Client: My target is a MarR family transcriptional regulator from Pseudomonadota: MDDTDALRVSICTNSALRRATRRVGQLYDDALEPVGLRATQYSILSQIDRAGGAPLVGRMAELLVMDLSALGHTLRALQKEGLVEVTPDEHDRRSRRVRLTAAGRARFEQAQVLWSGAHQRFEAAFGAEHAGQLRAVLDVIASPGFAQRFRDGT

My starting design is a 63-residue minibinder: MLTPKEELEKIKRQYKEFVELAIEYFKKKAEEGDKEAYKKLPEAISFATERYKKRVRKVLENL

Computed backbone of the complex, before any changes:
């Protein structure tokens, strides 16, 4: 009976990343519960704040490595809560821009309170040096350059 | 699956933790020169308090 092999961790890089993403996402979702944001929502608000002004939604999707329709779905939920505004671009009517509202900026700052605690807990549990190395490796994997190298490795 | 009592204890713990962290966070921001920090702290606590009340009501409504 070889059913014990079904519990082995896959050597598939995609599977490993998805398992880790789900675990970390659950931990950050729980940490952010007092302010009513999920980890993915926090990341989107953070990226809008970092970009400043009213970035293009298509550019946001590229930077977050998100499917455009998935980003659009999340933005609609945030807009329904009054945290962001999505408007047509004046120069390209097919493009959309997103900006934080005053309420969205306030909620993002409240969430930063909890994010700081989650960040510190992650580093304490994982080791701060190892956490920095992990983020550096993940940045390489997320880059357009890595995607190009993957395709070219024929 | 949490029982209602366990869920209420979780909600209480999360609220208390947020208040403690928010006080430290905005105190640090004020020390760093954020002139609005002491206005932002009561607003953050007020939002968390209303969310706390809503979460508690939801658990009690399902009893």
């Amino acid at each position: 009976m070889d059913d014990t092999d079904a519990l082995r961790v896959s050597i598939c890089t995609n599977s490993a990343l998805r398992r880790a993403t789900r675990r970390v996402g659950q931990l950050y979702d729980d940490a952010l519960e007092p302010v009513g944001l999920r980890a993915t929502q926090y990341s989107i608000l953070s990226q809008i704040d970092r970009a400043g002004g009213a970035p293009l939604v298509g550019r946001m999707a590229e930077l977050l490595v998100m499917d455009l329709s998935a980003l659009g779905h999340t933005l609609r939920a945030l807009q329904k809560e009054g945290l962001v505004e999505v408007t047509p671009d004046e120069h390209d009517r097919r493009s959309r821009r997103v900006r934080l509202t005053a309420a969205g900026r306030a909620r993002f700052e409240q969430a930063q309170v909890l994010w700081s605690g989650a960040h510190q807990r992650f580093e304490a549990a994982f080791g701060a040096e190892h956490a920095g190395q992990l983020r550096a490796v993940l940045d390489v994997i997320a880059s357009p350059g890595f995607a190009q190298r993957f395709r070219d490795g024929t | 699956m949490l029982t209602p009592k366990e869920e209420l204890e979780k909600i209480k713990r999360q609220y208390k933790e947020f208040v403690e962290l928010a006080i430290e966070y905005f105190k640090k921001k004020a020390e760093e020169g954020d002139k609005e920090a002491y206005k932002k702290l009561p607003e953050a606590i007020s939002f968390a308090t209303e969310r706390y009340k809503k979460r508690v009501r939801k658990v009690l409504e399902n009893l």

How does it sit?

Consultant: All structures and binding outcomes here are computed predictions, not measurements. On the binder's first helix, Phe18 rests against target Pro34, Val35, Val113 and Leu114, while Tyr25 and Phe26 meet target Val113 and Glu109, respectively. Binder Lys10 and Gln14 engage target Asp30, and Glu17 pairs with target Arg121.

On its second helix, Lys40 pairs with target Glu109, Ala44 meets target Gln110, and Phe47 covers target Val35 and Arg107. Binder Arg51 lies along target residues 33 to 36, and Arg55 forms a salt bridge with target Glu33.

Client: Taking that as the baseline, true or false: Q14N/A44Q changes binding very little.

Consultant: False; predicted binding deteriorates sharply. Binder Gln14 normally hydrogen-bonds to target Asp30, but this candidate has no reliable pose. The larger Gln44 might crowd target Gln110, though either replacement could be responsible.

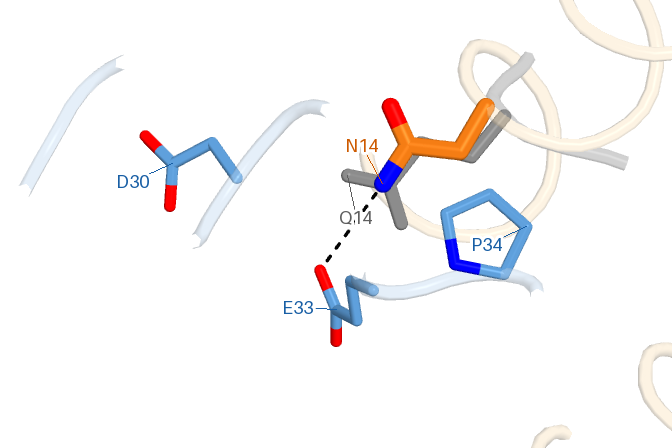
Q14N beside target Asp30, Glu33 and Pro34, with the old side chain gray, the new one orange and target residues blue. Throughout, dashed lines are the polar contacts of just the one model drawn; the text follows the consensus of the predictions, so the two can differ.

Client: How does Q14E/F47K/R51N look for binding?

Consultant: Very poor in the prediction, with no convincing placement. Binder Glu14 could repel target Asp30, and the packing from binder Phe47 and Arg51 may suffer, but these effects can't be separated.

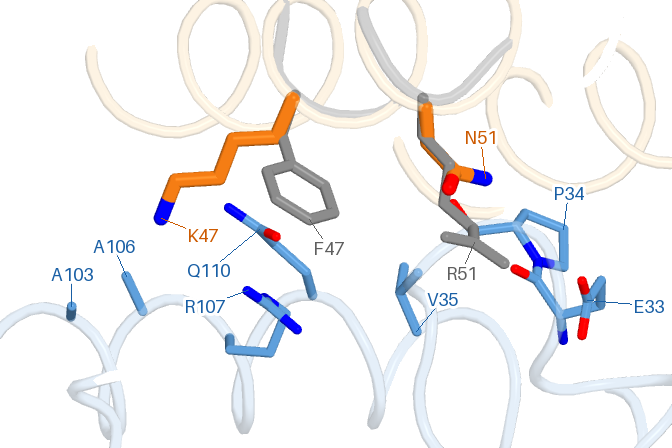
R51N and F47K overlaid on the baseline pose, near target Glu33, Val35 and Arg107.

Client: Would A44G hurt how the binder sticks?

Consultant: No, no real effect is predicted. Without alanine's methyl group, the position only grazes target Gln110, so that contact seems to contribute little. The baseline stays.

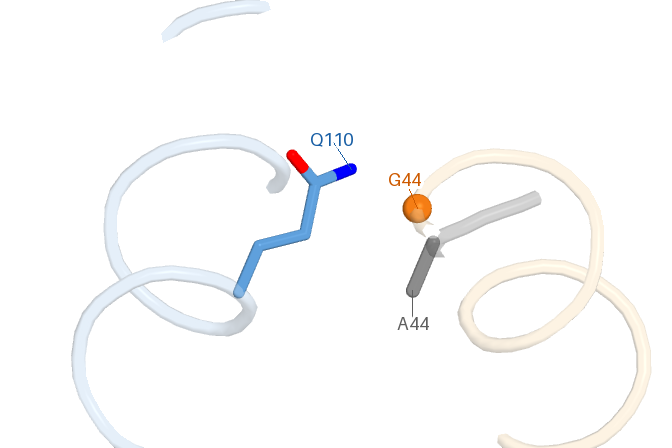
A44G beside target Gln110.

Client: True or false: F47S makes little difference to binding.

Consultant: True, as modelled. Serine trades the ring's packing against target Val35 and Arg107 for a hydrogen bond to target Gln110. The ring appears dispensable, but the replacement isn't kept.

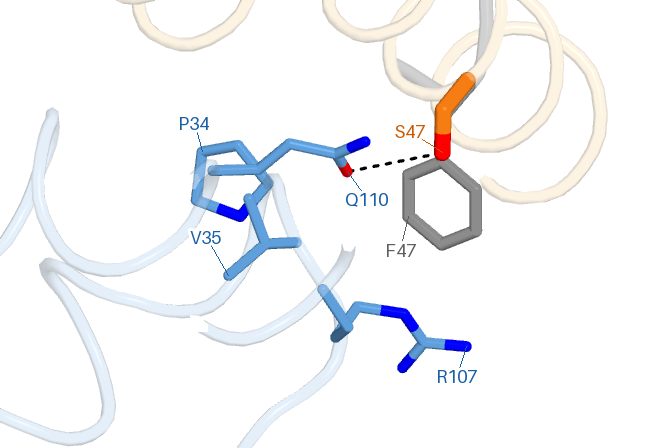
F47S among target Val35, Arg107 and Gln110.

Client: How does E17A look?

Consultant: Poor; predicted binding deteriorates. Alanine loses the salt bridge to target Arg121, and binder Phe26 and Ala44 also lose their packing. The cost may come from these changes together.

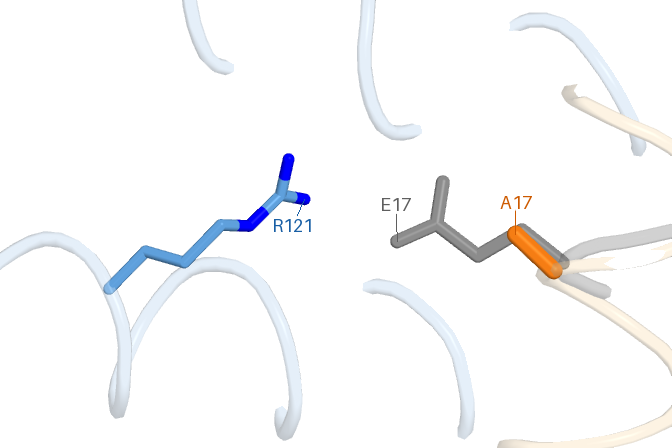
E17A beside target Arg121.

Client: Would F26I/A48R hurt?

Consultant: Yes, it's predicted to hurt badly, leaving the pose uncertain. In the baseline, binder Phe26 leans on target Glu109 and Ala48 just brushes target Pro34. Losing the ring or accommodating a long arginine could each be disruptive.

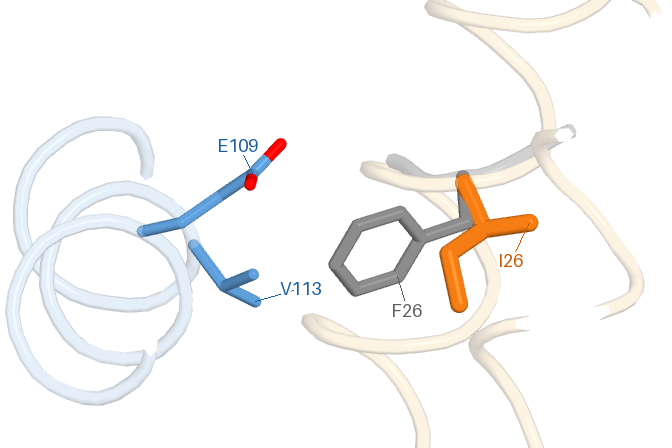
F26I overlaid on the baseline pose, near target Glu109 and Val113.

Client: True or false: Q14N/R51Q/R55Y leaves binding much as it is.

Consultant: True, by prediction. Binder Asn14 hydrogen-bonds to target Glu33 instead of Asp30, Gln51 keeps contact with target Pro34, and Tyr55 exchanges the salt bridge for a hydrogen bond to target Glu33's backbone. New polar contacts plausibly offset the old ones. The starting design remains the baseline.

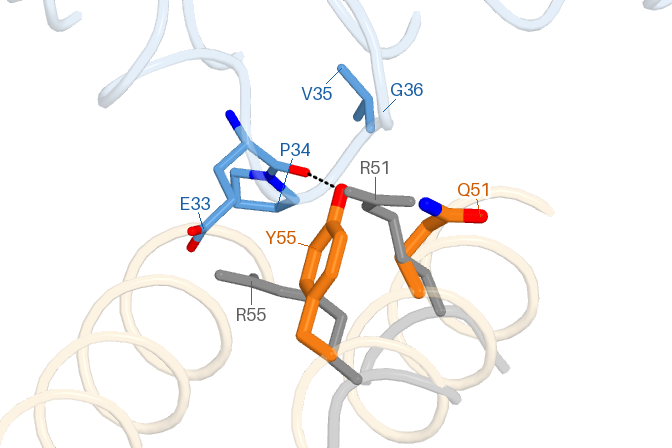
R51Q and R55Y along target Glu33, Pro34, Val35 and Gly36.

Client: How does F26L/F47I look for binding?

Consultant: Poor; computed binding falls steeply, with no dependable pose. The candidate removes rings that meet target Glu109, Val35 and Arg107. Since binder position 47 tolerates serine, suspicion leans toward F26L, though isoleucine may fit differently.

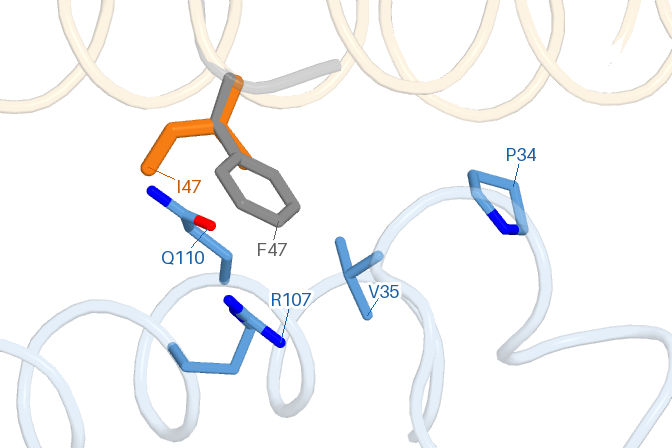
F47I near target Val35, Arg107 and Gln110.

Client: Would F47V/R55V hurt?

Consultant: No, it's predicted to help, actually. Binder Val47 keeps the packing against target Val35 and Arg107 and adds Gln110, while Val55 gives up the salt bridge to target Glu33. Elsewhere, binder Tyr25 gains a hydrogen bond to target Glu109, and Glu17 loses its bridge to target Arg121. Compact valine may let the helices settle better, but neither replacement earns the credit alone. Both enter the baseline.

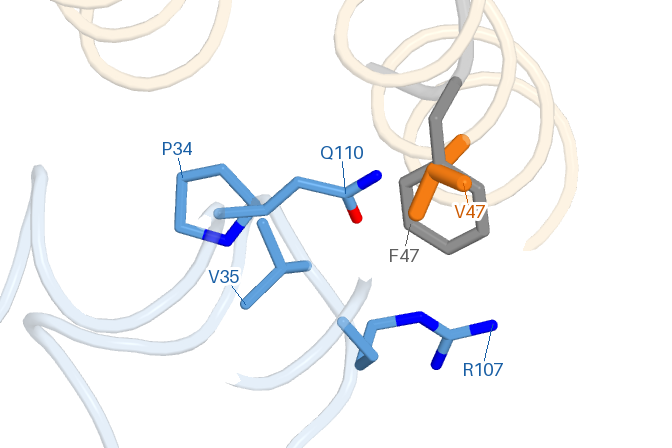
F47V among target Val35, Arg107 and Gln110.

Client: True or false: against this baseline, F18P/E43L/R51A changes binding very little.

Consultant: False; predicted binding is far weaker, and no clear pose emerges. Proline removes binder Phe18's hydrophobic packing and may distort the helix, while alanine cannot keep Arg51's current salt bridge to target Glu33. Binder Glu43 only skims target Gln110, making it a less likely cause.

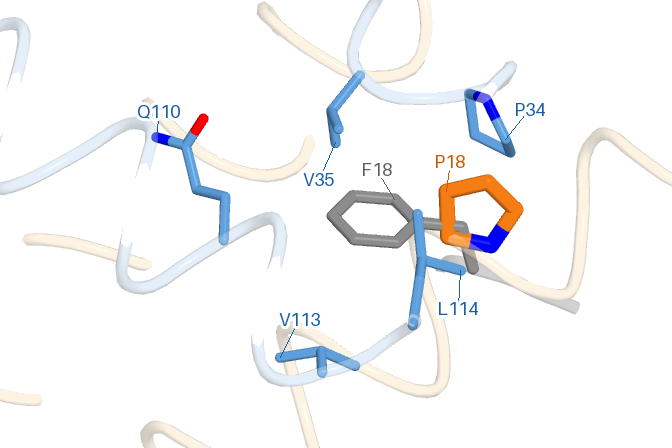
F18P overlaid on the baseline pose, near target Pro34, Val35, Val113 and Leu114.

Client: How does R51L look by itself?

Consultant: Very poor; modelled binding drops sharply, without a trustworthy pose. Arginine lies against target Glu33, Pro34 and Gly36 and complements Glu33's charge. Leucine offers only hydrocarbon. Given the earlier tolerance of glutamine in combination, this position seems to need a polar tip.

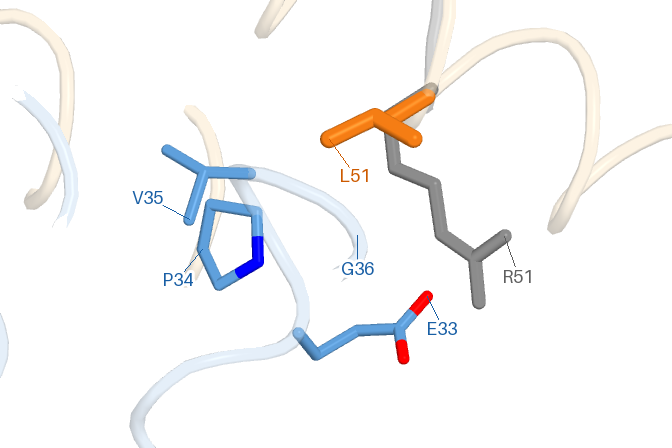
R51L overlaid on the baseline pose, along target Glu33 through Gly36.

Client: Would I11L hurt how it sticks?

Consultant: No, it's expected to help. Isoleucine makes no consistent target contact, whereas leucine reaches target Glu33, perhaps because it branches farther from the backbone. Binder Gln14 also settles against that glutamate and regains a hydrogen bond to target Asp30. I11L joins the baseline.

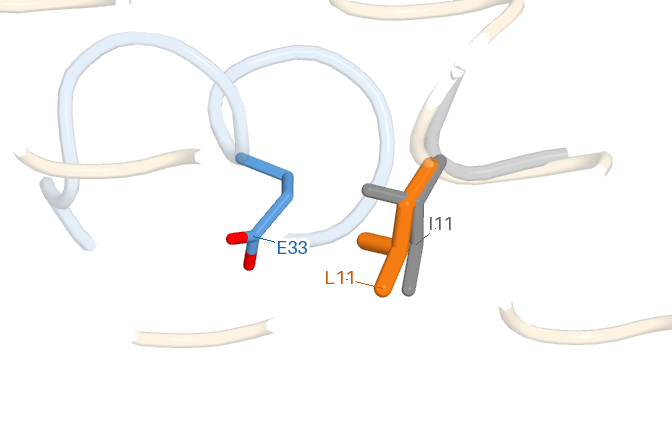
I11L beside target Glu33.

Client: True or false: F18Y/E43P hardly alters binding.

Consultant: False; predicted binding deteriorates. Binder Tyr18 keeps most of the ring's packing and hydrogen-bonds to target Gln110's backbone, while position 43 stays marginal. The contacts don't explain the decline; proline may strain the binder's second helix.

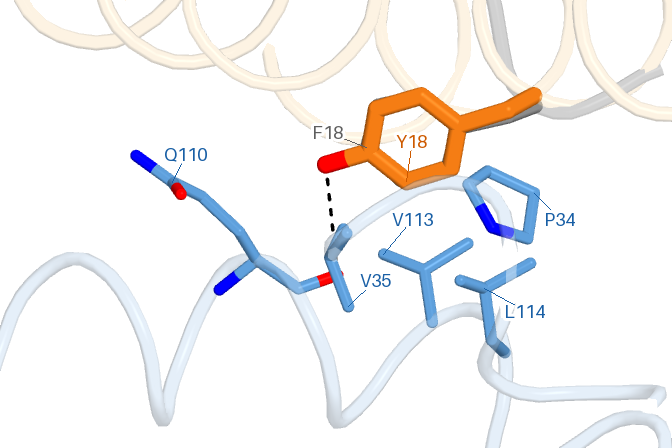
F18Y among target Pro34, Val35, Gln110, Val113 and Leu114.

Client: How does F18H/Y25R/A48V look?

Consultant: Poor, with a large predicted loss and an unresolved pose. Histidine makes binder position 18 more polar, arginine removes the ring lying against target Glu109 and Val113, and valine adds bulk near target Pro34. Any of these could contribute.

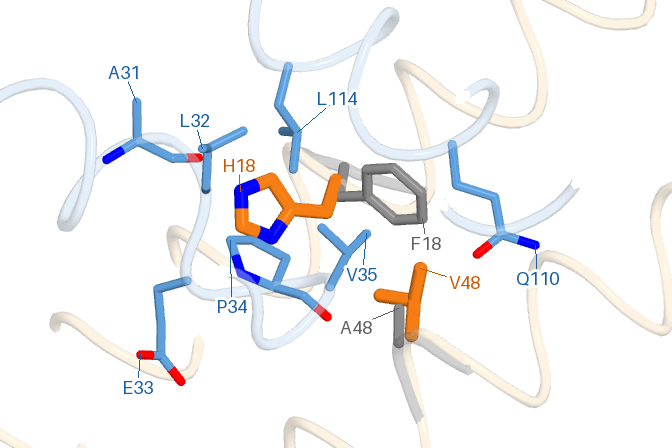
F18H and A48V overlaid on the baseline pose, near target Pro34, Val35 and Leu114.

Client: Would F18N/A22W/F26M hurt?

Consultant: Yes, it's predicted to hurt severely, and the binder can't be placed reliably. Asparagine probably covers the hydrophobic patch poorly, tryptophan may crowd target Val113, and methionine replaces the ring against target Glu109. Their separate costs are unknown.

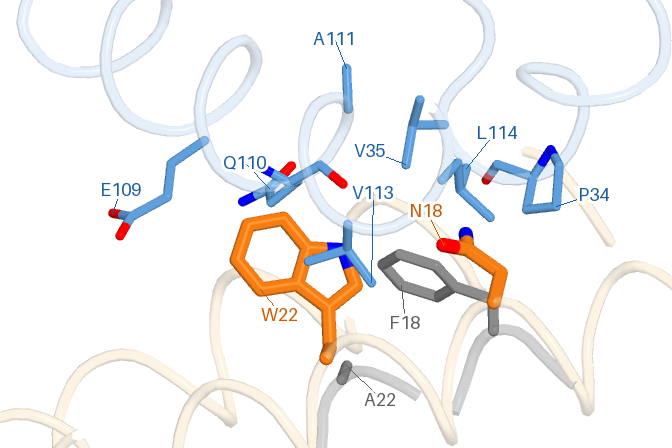
F18N and A22W overlaid on the baseline pose, near target Val35, Val113 and Leu114.

Client: True or false: L21A/K40R/P42E changes binding very little.

Consultant: False; predicted binding improves. Binder Arg40 keeps lysine's salt bridge to target Glu109 and adds packing there. Binder position 21 still only brushes target Val113, and position 42 makes no lasting contact, though removing proline might steady its helix. No single cause is isolated, and all three enter the baseline.

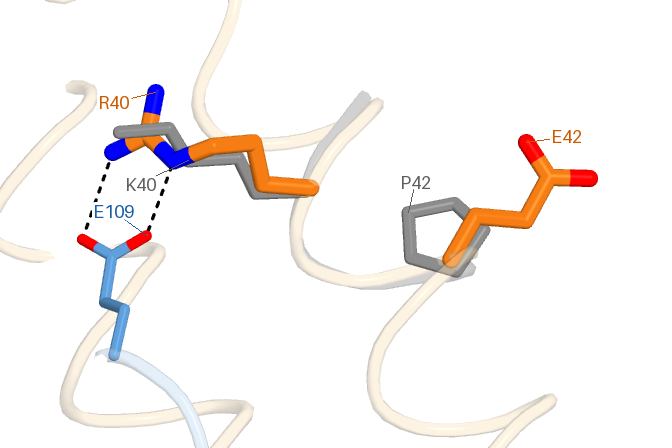
K40R and P42E with target Glu109.

Client: How does A21Y/E43A/A44G look for binding?

Consultant: Poor; computed binding is far worse. Binder positions 21 and 43 remain peripheral, and Gly44 loses packing against target Gln110, a loss tolerated earlier. The contacts don't account for so large a drop.

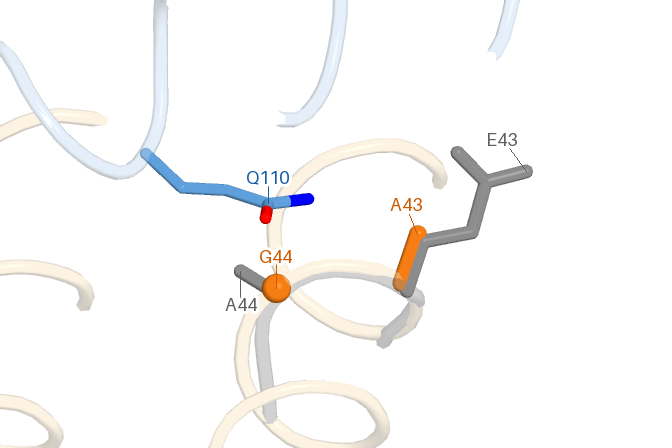
A44G and E43A beside target Gln110.

Client: Would Q14N/F18W hurt?

Consultant: Yes, it's predicted to hurt greatly, and the pose shifts. Binder Asn14 loses the hydrogen bonds to target Asp30, Trp18 loses target Pro34 and Val113, and Tyr25 no longer hydrogen-bonds to target Glu109. The bigger ring and shorter amide may together pull the interface out of register.

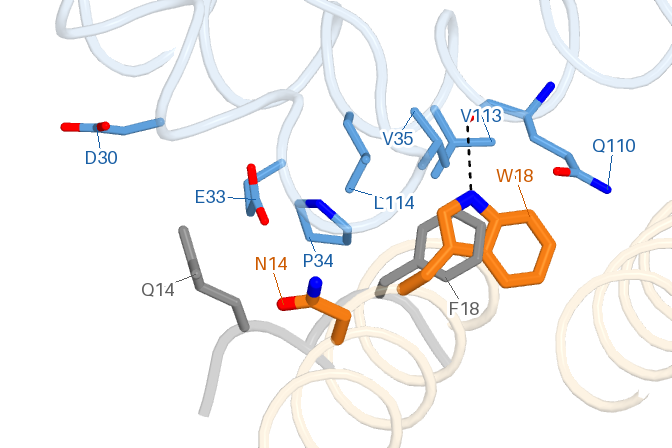
F18W and Q14N near target Asp30, Pro34, Gln110 and Val113.

Client: Which design comes out best?

Consultant: The one carrying I11L/L21A/K40R/P42E/F47V/R55V. It is predicted to bind far better than the start, with a confidently modelled interface: MLTPKEELEKLKRQYKEFVEAAIEYFKKKAEEGDKEAYKRLEEAISVATERYKKVVRKVLENL

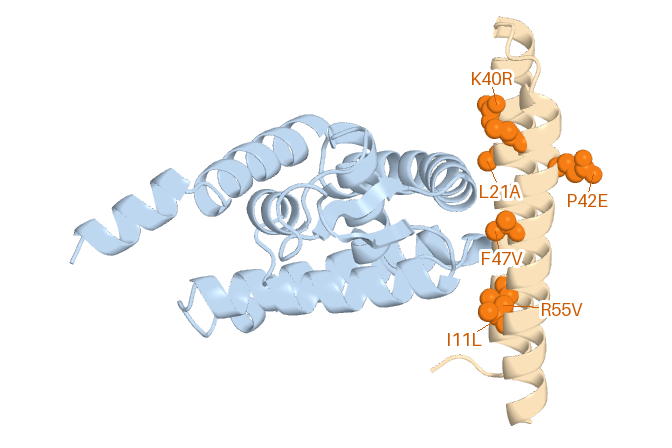
The final complex, with the target pale blue, the binder pale orange and side chains that differ from the start as orange spheres.

Client: So what does this target want from a binder?

Consultant: The predictions favor a hydrophobic center flanked by partners for the target's acidic residues. Binder Phe18 supplies the center, covering target Pro34, Val35, Gln110, Val113 and Leu114. On one side, binder Lys10 and Gln14 offer charge and hydrogen bonds to target Asp30, while Leu11 and the long, positively charged Arg51 meet target Glu33. On the other, the binder's aromatic Tyr25 and Phe26 and its charged Arg40 surround target Glu109. Compact side chains, binder Ala44 and Val47, suffice against target Gln110.

The predictions argue against a purely hydrophobic residue at binder position 51. Every candidate replacing binder Phe18 or Phe26, or putting proline into a helix, also fares worse, although always alongside other replacements. They favor keeping those rings, preserving the helices and leaving a polar tip at position 51.